The target is a RelE family toxin, part of a toxin-antitoxin system from Lachnospiraceae.

Target sequence: MEYSNFSYYLTDCAQNDLANIVEYIDRELCNRDAAISFIQHFEKEMENLCKFPNIGSRLNNIYLKRNDICKVTVKNYIVYYFVEKRKNMIVVVRIGHSLQNQDNLLK

Starting nanobody, numbered sequentially along its chain: QVQLVESGGGVVQPGRSLRLSCAASGFTINIAVLGWYRQAPGKQRELVASINPVLDDTYYADSVKGRFTISRDNSKNTMYLQMNSLKPEDTAVYYCAKARKLLDISDPSVWGQGTQVTVSS

This is the structural model for those sequences.
């Protein structure tokens, strides 16, 4: 079975989200092992998305300017992305806690 | 397009210092694991130093520990290698690299073109 040859890329906002989540787990929750585990799961899920770019769930939120935002779950967090098929690129736009308000995060 | 461009190499006498720069474009270095490698003539490329900003962790090869310092300036999207007390055995082409993974530098995905450092009397 041939795998898709996608790459992924984090926007500036998504990079900040990821760093803030790791810092929160590592320093505020004082749990470096959980922070490492989160990073490992995040990278595994991103590799999986690059192999199978259509496995995520599509958001059905009429308040967004885009209708192609998808999501996958990593631990207690949701990774929001869109697929740029012409460039074989997964573009991660935000990362947020699963209980966080989507409208505020994705505005 | 992800790119890394090294600069700052040159020819210096033993005991002197050089500072290498690695300018990144196409990504921000804020959470990236970055490293400096070097390759002397006839030898394998070896990891000299690396920095993981997410885990606040740095690594130095034993041969350079105490003499070299890796650092970053996020506002200039640039990584540096300060090389003090240079020795002839530091002579090599120095490369900066971006890791594929967020936890270590073991599998670099992007390489710079390299900058020559020559230490001779």

Every structure and outcome we follow here is a computed prediction about the interface, not a measurement.

## Round 1: Lys101 to Arg

Provided Lys101 to Arg is present in CDR3, the binder's hold on the target is predicted to tighten. The lysine only brushes the target's Glu43 and Glu47. Arginine lies against Glu43 and forms a salt bridge with Glu47, probably helped by its longer reach, while the binder's Leu103 gains contact with target Ile36. This variant becomes the parent sequence, the one we build on.

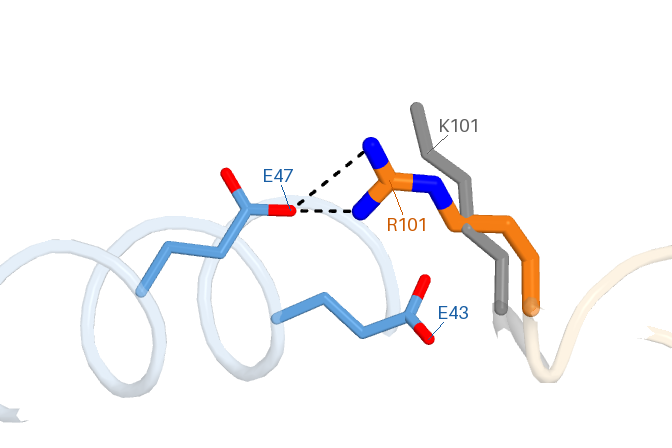
Lys101 to Arg, with the old side chain in gray, the new one in orange, and target Glu43 and Glu47 in blue. In every panel, a dashed line is a polar contact in that particular model; the text follows the consensus of the predictions, so the two can differ.

## Round 2: Asn30 to Arg

With Asn30 to Arg in CDR1, modelled engagement of the target stays about the same. Asparagine grazes target Gln15, whereas arginine meets the target's Ala19, hydrogen bonds to Asn20 and pairs with Glu23. But the pose shifts, and although other contacts form, the binder's Thr28 and Ile31 lose their links to Gln15, and its Leu55 leaves target Ile39. Gains and losses may cancel, and we keep the parent sequence.

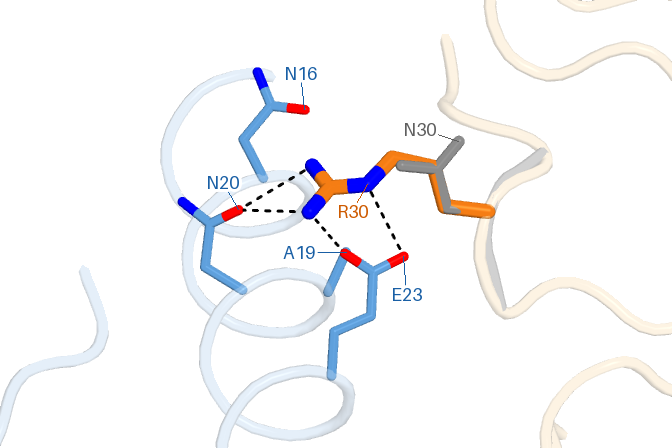
Asn30 to Arg near target Asn16, Ala19, Asn20 and Glu23, with the old binder overlaid on the new pose.

## Round 3: Arg101 to Tyr

In this binder, Arg101 to Tyr sharply reduces predicted binding. A neutral aromatic ring cannot reproduce arginine's salt bridge to target Glu47, which is a plausible cause. The variant has no reliable placement on the target, though, so we cannot say what the tyrosine touches. Arginine stays.

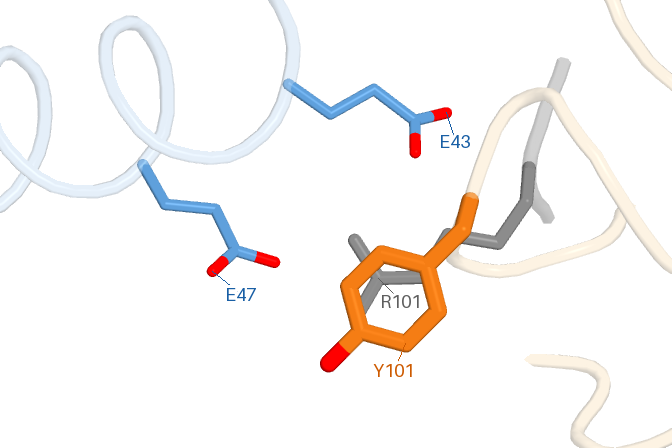
Arg101 to Tyr, shown with target Glu43 and Glu47.

## Round 4: Pro53 to Thr

In the Pro53 to Thr variant, predicted recognition improves over the parent sequence. This CDR2 proline has no steady target contact, and threonine only skims target Arg27. The gains appear in CDR1, where Thr28 adds a backbone hydrogen bond to target Gln15, Asn30 bonds to target Asn16, and Ile31 meets target Leu18. Meanwhile the binder's Leu55 and Leu102 lose contact with target Ile39 and Phe42, respectively. Removing the rigid proline may let the loops settle differently. We carry Thr53 forward.

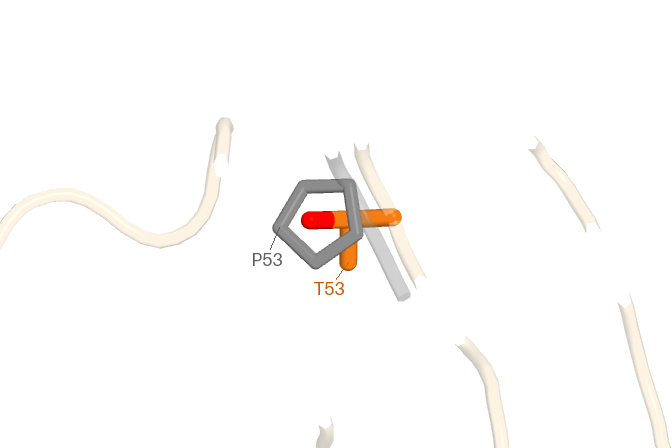
Pro53 to Thr, with no target residue close enough to be drawn.

## Round 5: Val54 to Leu

With Val54 to Leu in CDR2, the binder's hold is expected to loosen. Valine nestles against the target's Ala19, Val22 and Glu23, with a backbone hydrogen bond to Arg27. Leucine keeps only Ala19 and Val22. Elsewhere, contacts with target Asn16, Leu18 and Asp26 disappear, while those with Ile39 and Phe42 return. The longer side chain seems to disturb how the binder sits on this helix, and we keep valine.

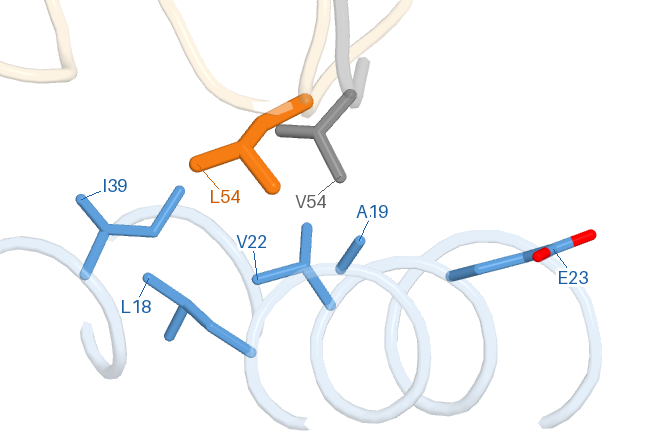
Val54 to Leu among target Leu18, Ala19, Val22, Glu23 and Ile39.

## Round 6: Thr28 to Glu

Computed engagement by the Thr28 to Glu variant is essentially unchanged. This CDR1 position keeps its backbone hydrogen bond to target Gln15, while threonine's additional hydrogen bond gives way to simple packing. Glutamate also brings a negative charge near target Asp12. The surviving backbone bond may explain the tolerance. The parent sequence stands.

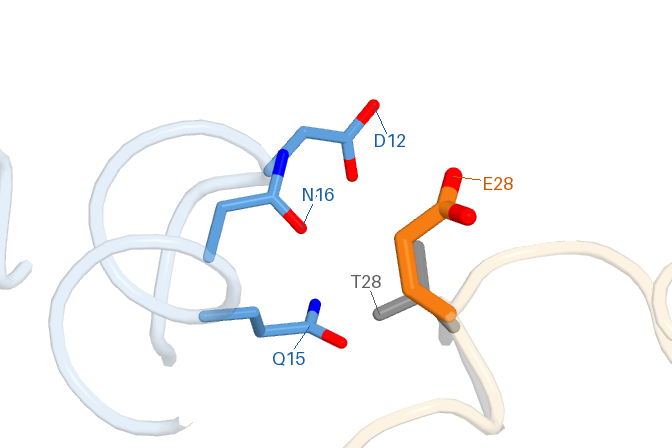
Thr28 to Glu beside target Asp12, Gln15 and Asn16.

## Round 7: Arg101 to Gly

Back in CDR3, Arg101 to Gly reduces predicted binding. Glycine has no side chain to reach target Glu47, so the salt bridge vanishes and only a faint contact with target Glu43 is seen. No other contacts change, which points to the missing charge pair, although a floppier loop could contribute. We keep arginine.

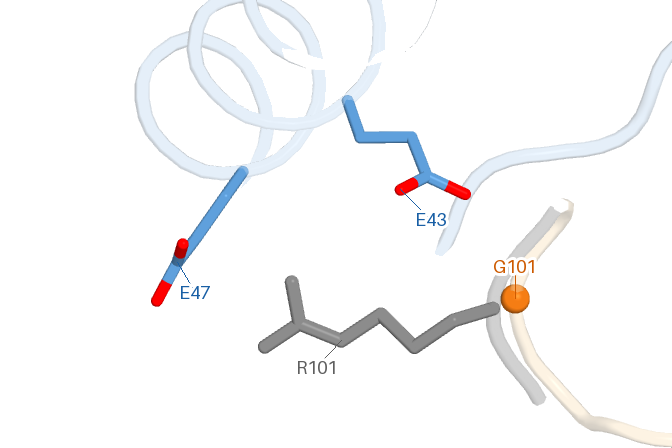
Arg101 to Gly, with target Glu43 and Glu47.

## Round 8: Asp57 to Ser

In the Asp57 to Ser variant, modelled recognition is poorer than in the parent sequence. Both residues make only glancing contact from CDR2 to target Arg32, so the contacts do not explain the drop. Asp57 remains.

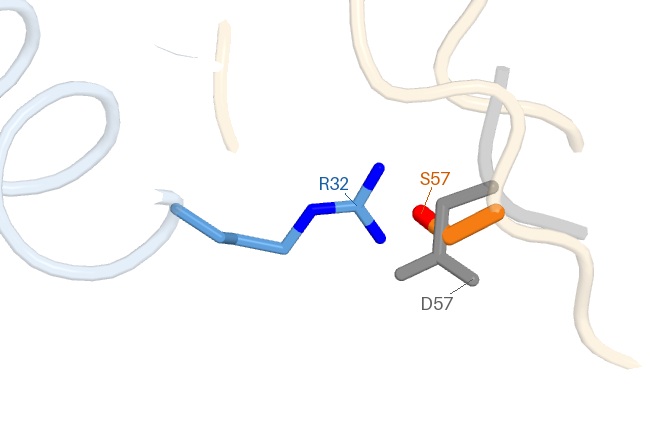
Asp57 to Ser near target Arg32.

## Round 9: Asn30 to Arg

With Asn30 to Arg, now in the parent sequence carrying Thr53, the binder's hold is predicted to tighten. Asparagine offers a hydrogen bond to target Asn16. Arginine keeps it and stretches along the target helix, resting on Ala19, bonding to Asn20 and forming a salt bridge with Glu23. This apparently outweighs a lost hydrogen bond between binder Thr28 and target Gln15, and the approach of framework Arg72 to the like-charged target Arg27.

Notice that this replacement is neutral in round 2, and the two parent sequences differ only at position 53. Thr53 may position CDR1 so that arginine fits with less rearrangement. Arg30 joins the parent sequence.

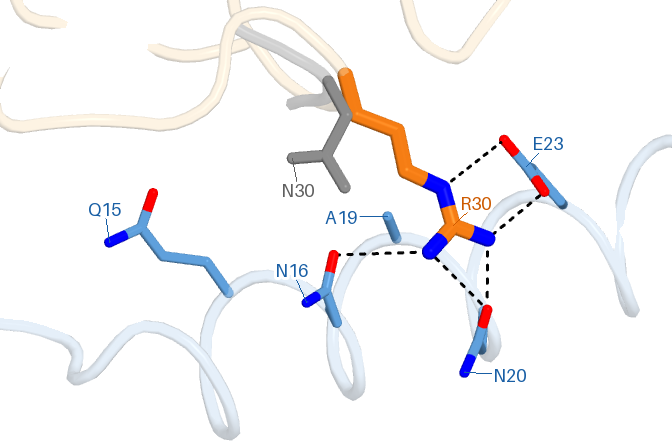
Asn30 to Arg alongside target Gln15, Asn16, Ala19, Asn20 and Glu23.

## Round 10: Ile31 to Met

Predicted engagement by the Ile31 to Met variant falls steeply. From CDR1, isoleucine rests against the target's Leu18 and Ala19, and methionine extends that reach to Val22 and Ile39. The binder's Leu55 also meets target Ile36 and its Asp56 pairs with target Arg27, though its Val54 loses Ala19. These contacts do not readily explain the fall. Perhaps the stiff, branched isoleucine fits better than a long, flexible chain. We keep it, and note that more contact need not mean a better design.

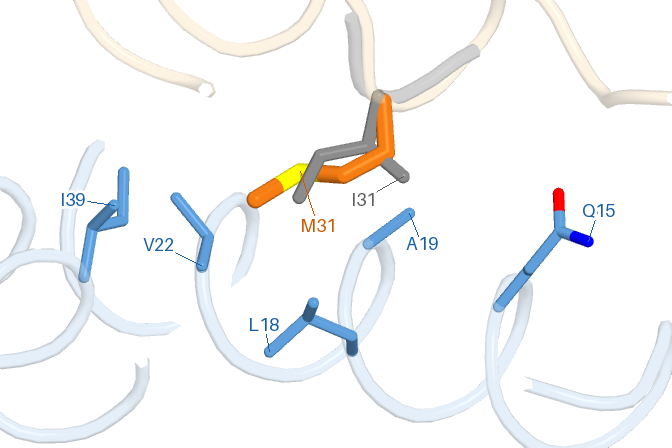
Ile31 to Met among target Gln15, Leu18, Ala19, Val22 and Ile39.

## Round 11: Leu103 to Asn

In CDR3, Leu103 to Asn greatly reduces computed binding. Leucine covers the target's Ile36, Ile39 and Gln40, a largely hydrophobic stretch of helix. Asparagine loses Ile36 and hardly reaches the others. A small polar amide is probably a poor partner for those isoleucines, and leucine stays.

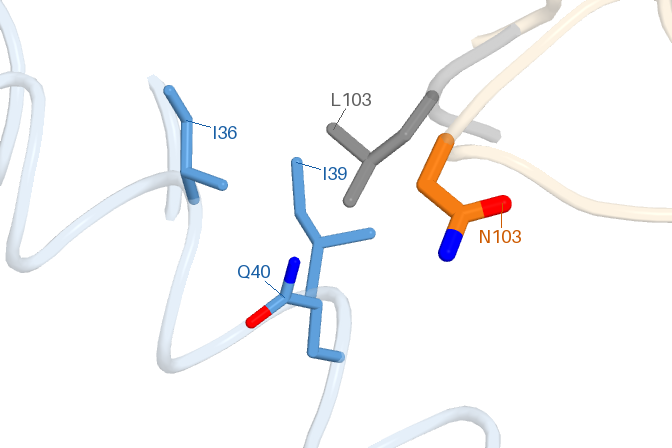
Leu103 to Asn facing target Ile36, Ile39 and Gln40.

## Round 12: Phe27 to Tyr

In the Phe27 to Tyr variant, predicted recognition roughly equals that of the parent sequence. This CDR1 phenylalanine lightly touches target Gln15, and tyrosine, with its added hydroxyl, leans on it more fully. That extra contact seems to be worth little, so we keep Phe27.

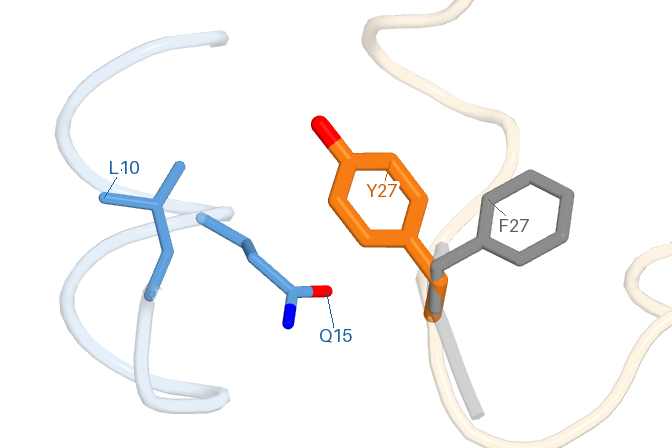
Phe27 to Tyr near target Leu10 and Gln15.

## Round 13: Arg101 to Lys

With Arg101 to Lys, the binder's hold is expected to stay about level. Here lysine makes the same salt bridge to target Glu47 as arginine, something it fails to do in the starting design. That suggests the charge pair matters more than which positive residue supplies it. The parent sequence retains arginine.

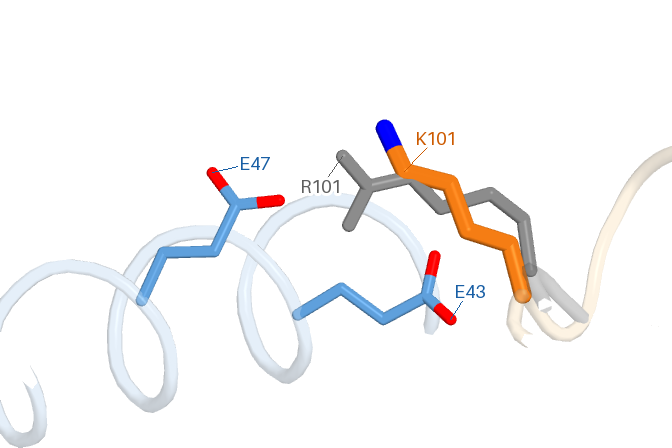
Arg101 to Lys beside target Glu43 and Glu47.

## Round 14: Leu103 to Glu

Modelled engagement by the Leu103 to Glu variant drops severely. Leucine's contacts with the target's Ile36, Ile39 and Gln40 are lost, and the new carboxylate sits near the equally negative Glu43. The binder's Arg30 and Val54 also lose target Asn16 and Ala19, respectively, although its Leu55 gains packing against target Arg32. Charge repulsion likely compounds the loss of hydrophobic cover. We keep leucine.

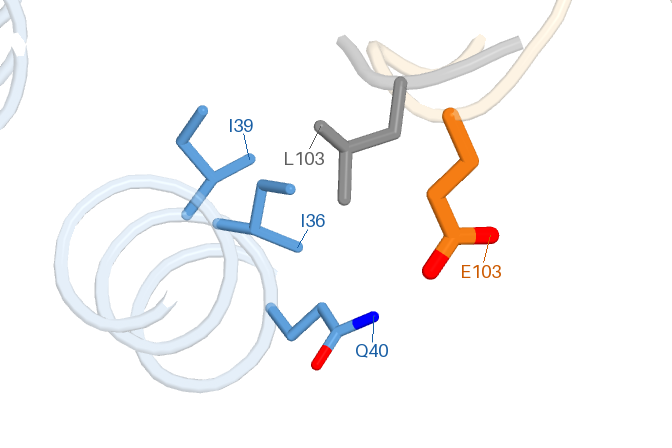
Leu103 to Glu, with target Ile36, Ile39 and Gln40.

## Round 15: Asp57 to Lys

In this binder, Asp57 to Lys leaves predicted binding much as it is. Either side chain just grazes target Arg32. Since reversing the charge is tolerated, attraction to Arg32 is an unconvincing explanation for the serine result in round 8, though the parent sequence differs between the two rounds. Aspartate stays.

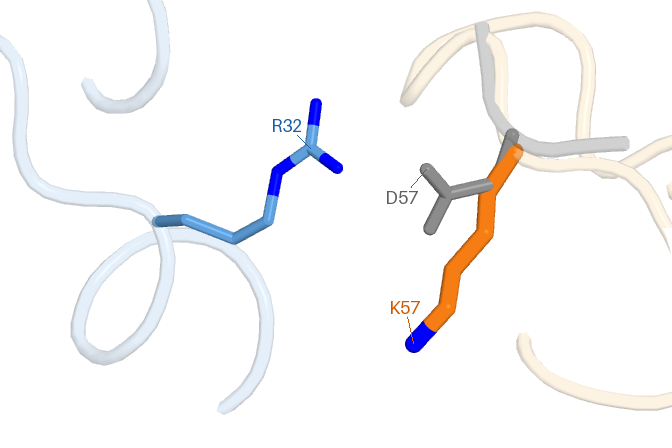
Asp57 to Lys next to target Arg32.

## Round 16: Phe27 to Gln

In the Phe27 to Gln variant, computed recognition is on a par with the parent sequence. Phenylalanine's light contact with target Gln15 becomes equally light contact with the target's Tyr9, Leu10 and Gln15, and binder Thr28 loses its backbone hydrogen bond. The interface appears not to need an aromatic ring here. The parent sequence is unchanged.

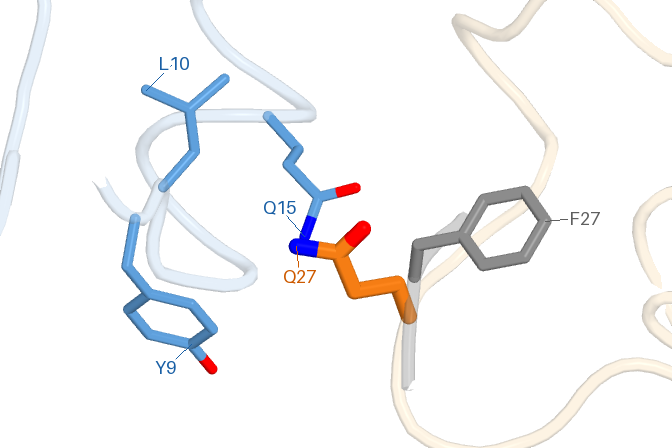
Phe27 to Gln near target Tyr9, Leu10 and Gln15.

## Round 17: Val54 to Leu

With Val54 to Leu, this time alongside Arg30, the binder's hold is predicted to loosen greatly. Leucine again keeps the target's Ala19 and Val22 and gives up Glu23. Here it gains a backbone hydrogen bond to target Arg27, and binder Ile31 picks up target Gln15, yet neither compensates. Losing Glu23 is common to both leucine rounds, which suggests that the compact valine better matches this surface. Valine stays.

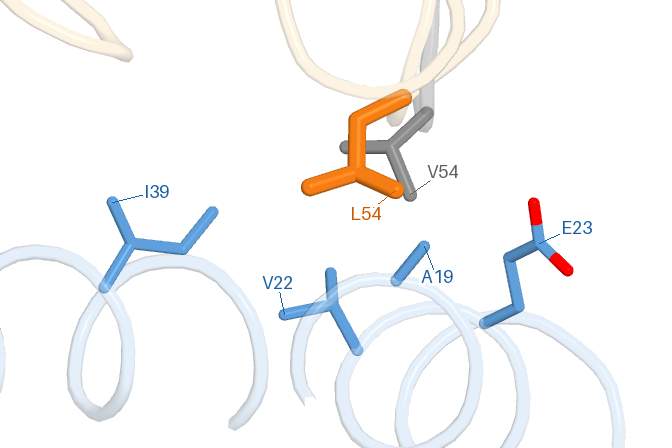
Val54 to Leu among target Ala19, Val22, Glu23 and Ile39.

## What this target wants

The best design overall comes from round 9. It combines Asn30 to Arg, Pro53 to Thr and Lys101 to Arg, ranks far above the start in predicted binding, and has a confidently modelled interface.

Final sequence: QVQLVESGGGVVQPGRSLRLSCAASGFTIRIAVLGWYRQAPGKQRELVASINTVLDDTYYADSVKGRFTISRDNSKNTMYLQMNSLKPEDTAVYYCAKARRLLDISDPSVWGQGTQVTVSS

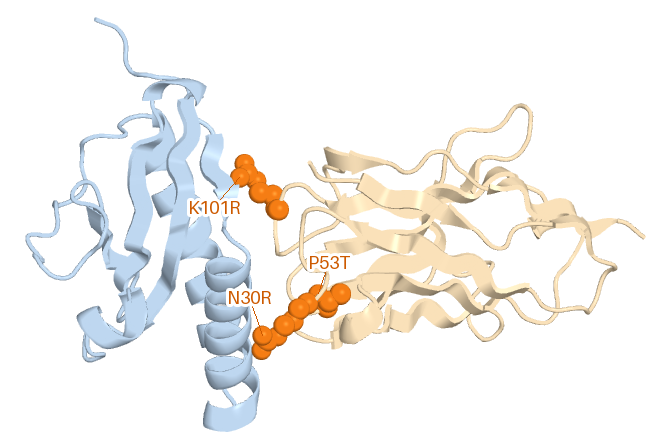
The whole final complex, with the target in pale blue, the binder in pale orange, and side chains that differ from the start as orange spheres.

The predictions favor closely fitted hydrophobic side chains on the target's helices. The binder's Ile31 covers target Leu18 and Ala19, its Val54 covers target Ala19, Val22 and Glu23, and its Leu103 covers target Ile36, Ile39 and Gln40. Binder Thr28, Leu55 and Leu102 add backbone hydrogen bonds to target Gln15, Arg32 and Glu43, respectively, although those two leucines are never varied.

Around this core, the predictions favor long, positive side chains on the binder: arginine at 30 for target Glu23, together with threonine at 53, and at 101 an arginine, or a lysine if it reaches target Glu47. Binder positions 27 and 28 tolerate the replacements tried, while 57 accepts lysine but not serine, for unclear reasons.

Finally, the predictions disfavor lengthening the binder's side chains to methionine at 31 or leucine at 54, removing the positive charge at 101, and putting a polar or acidic residue at 103.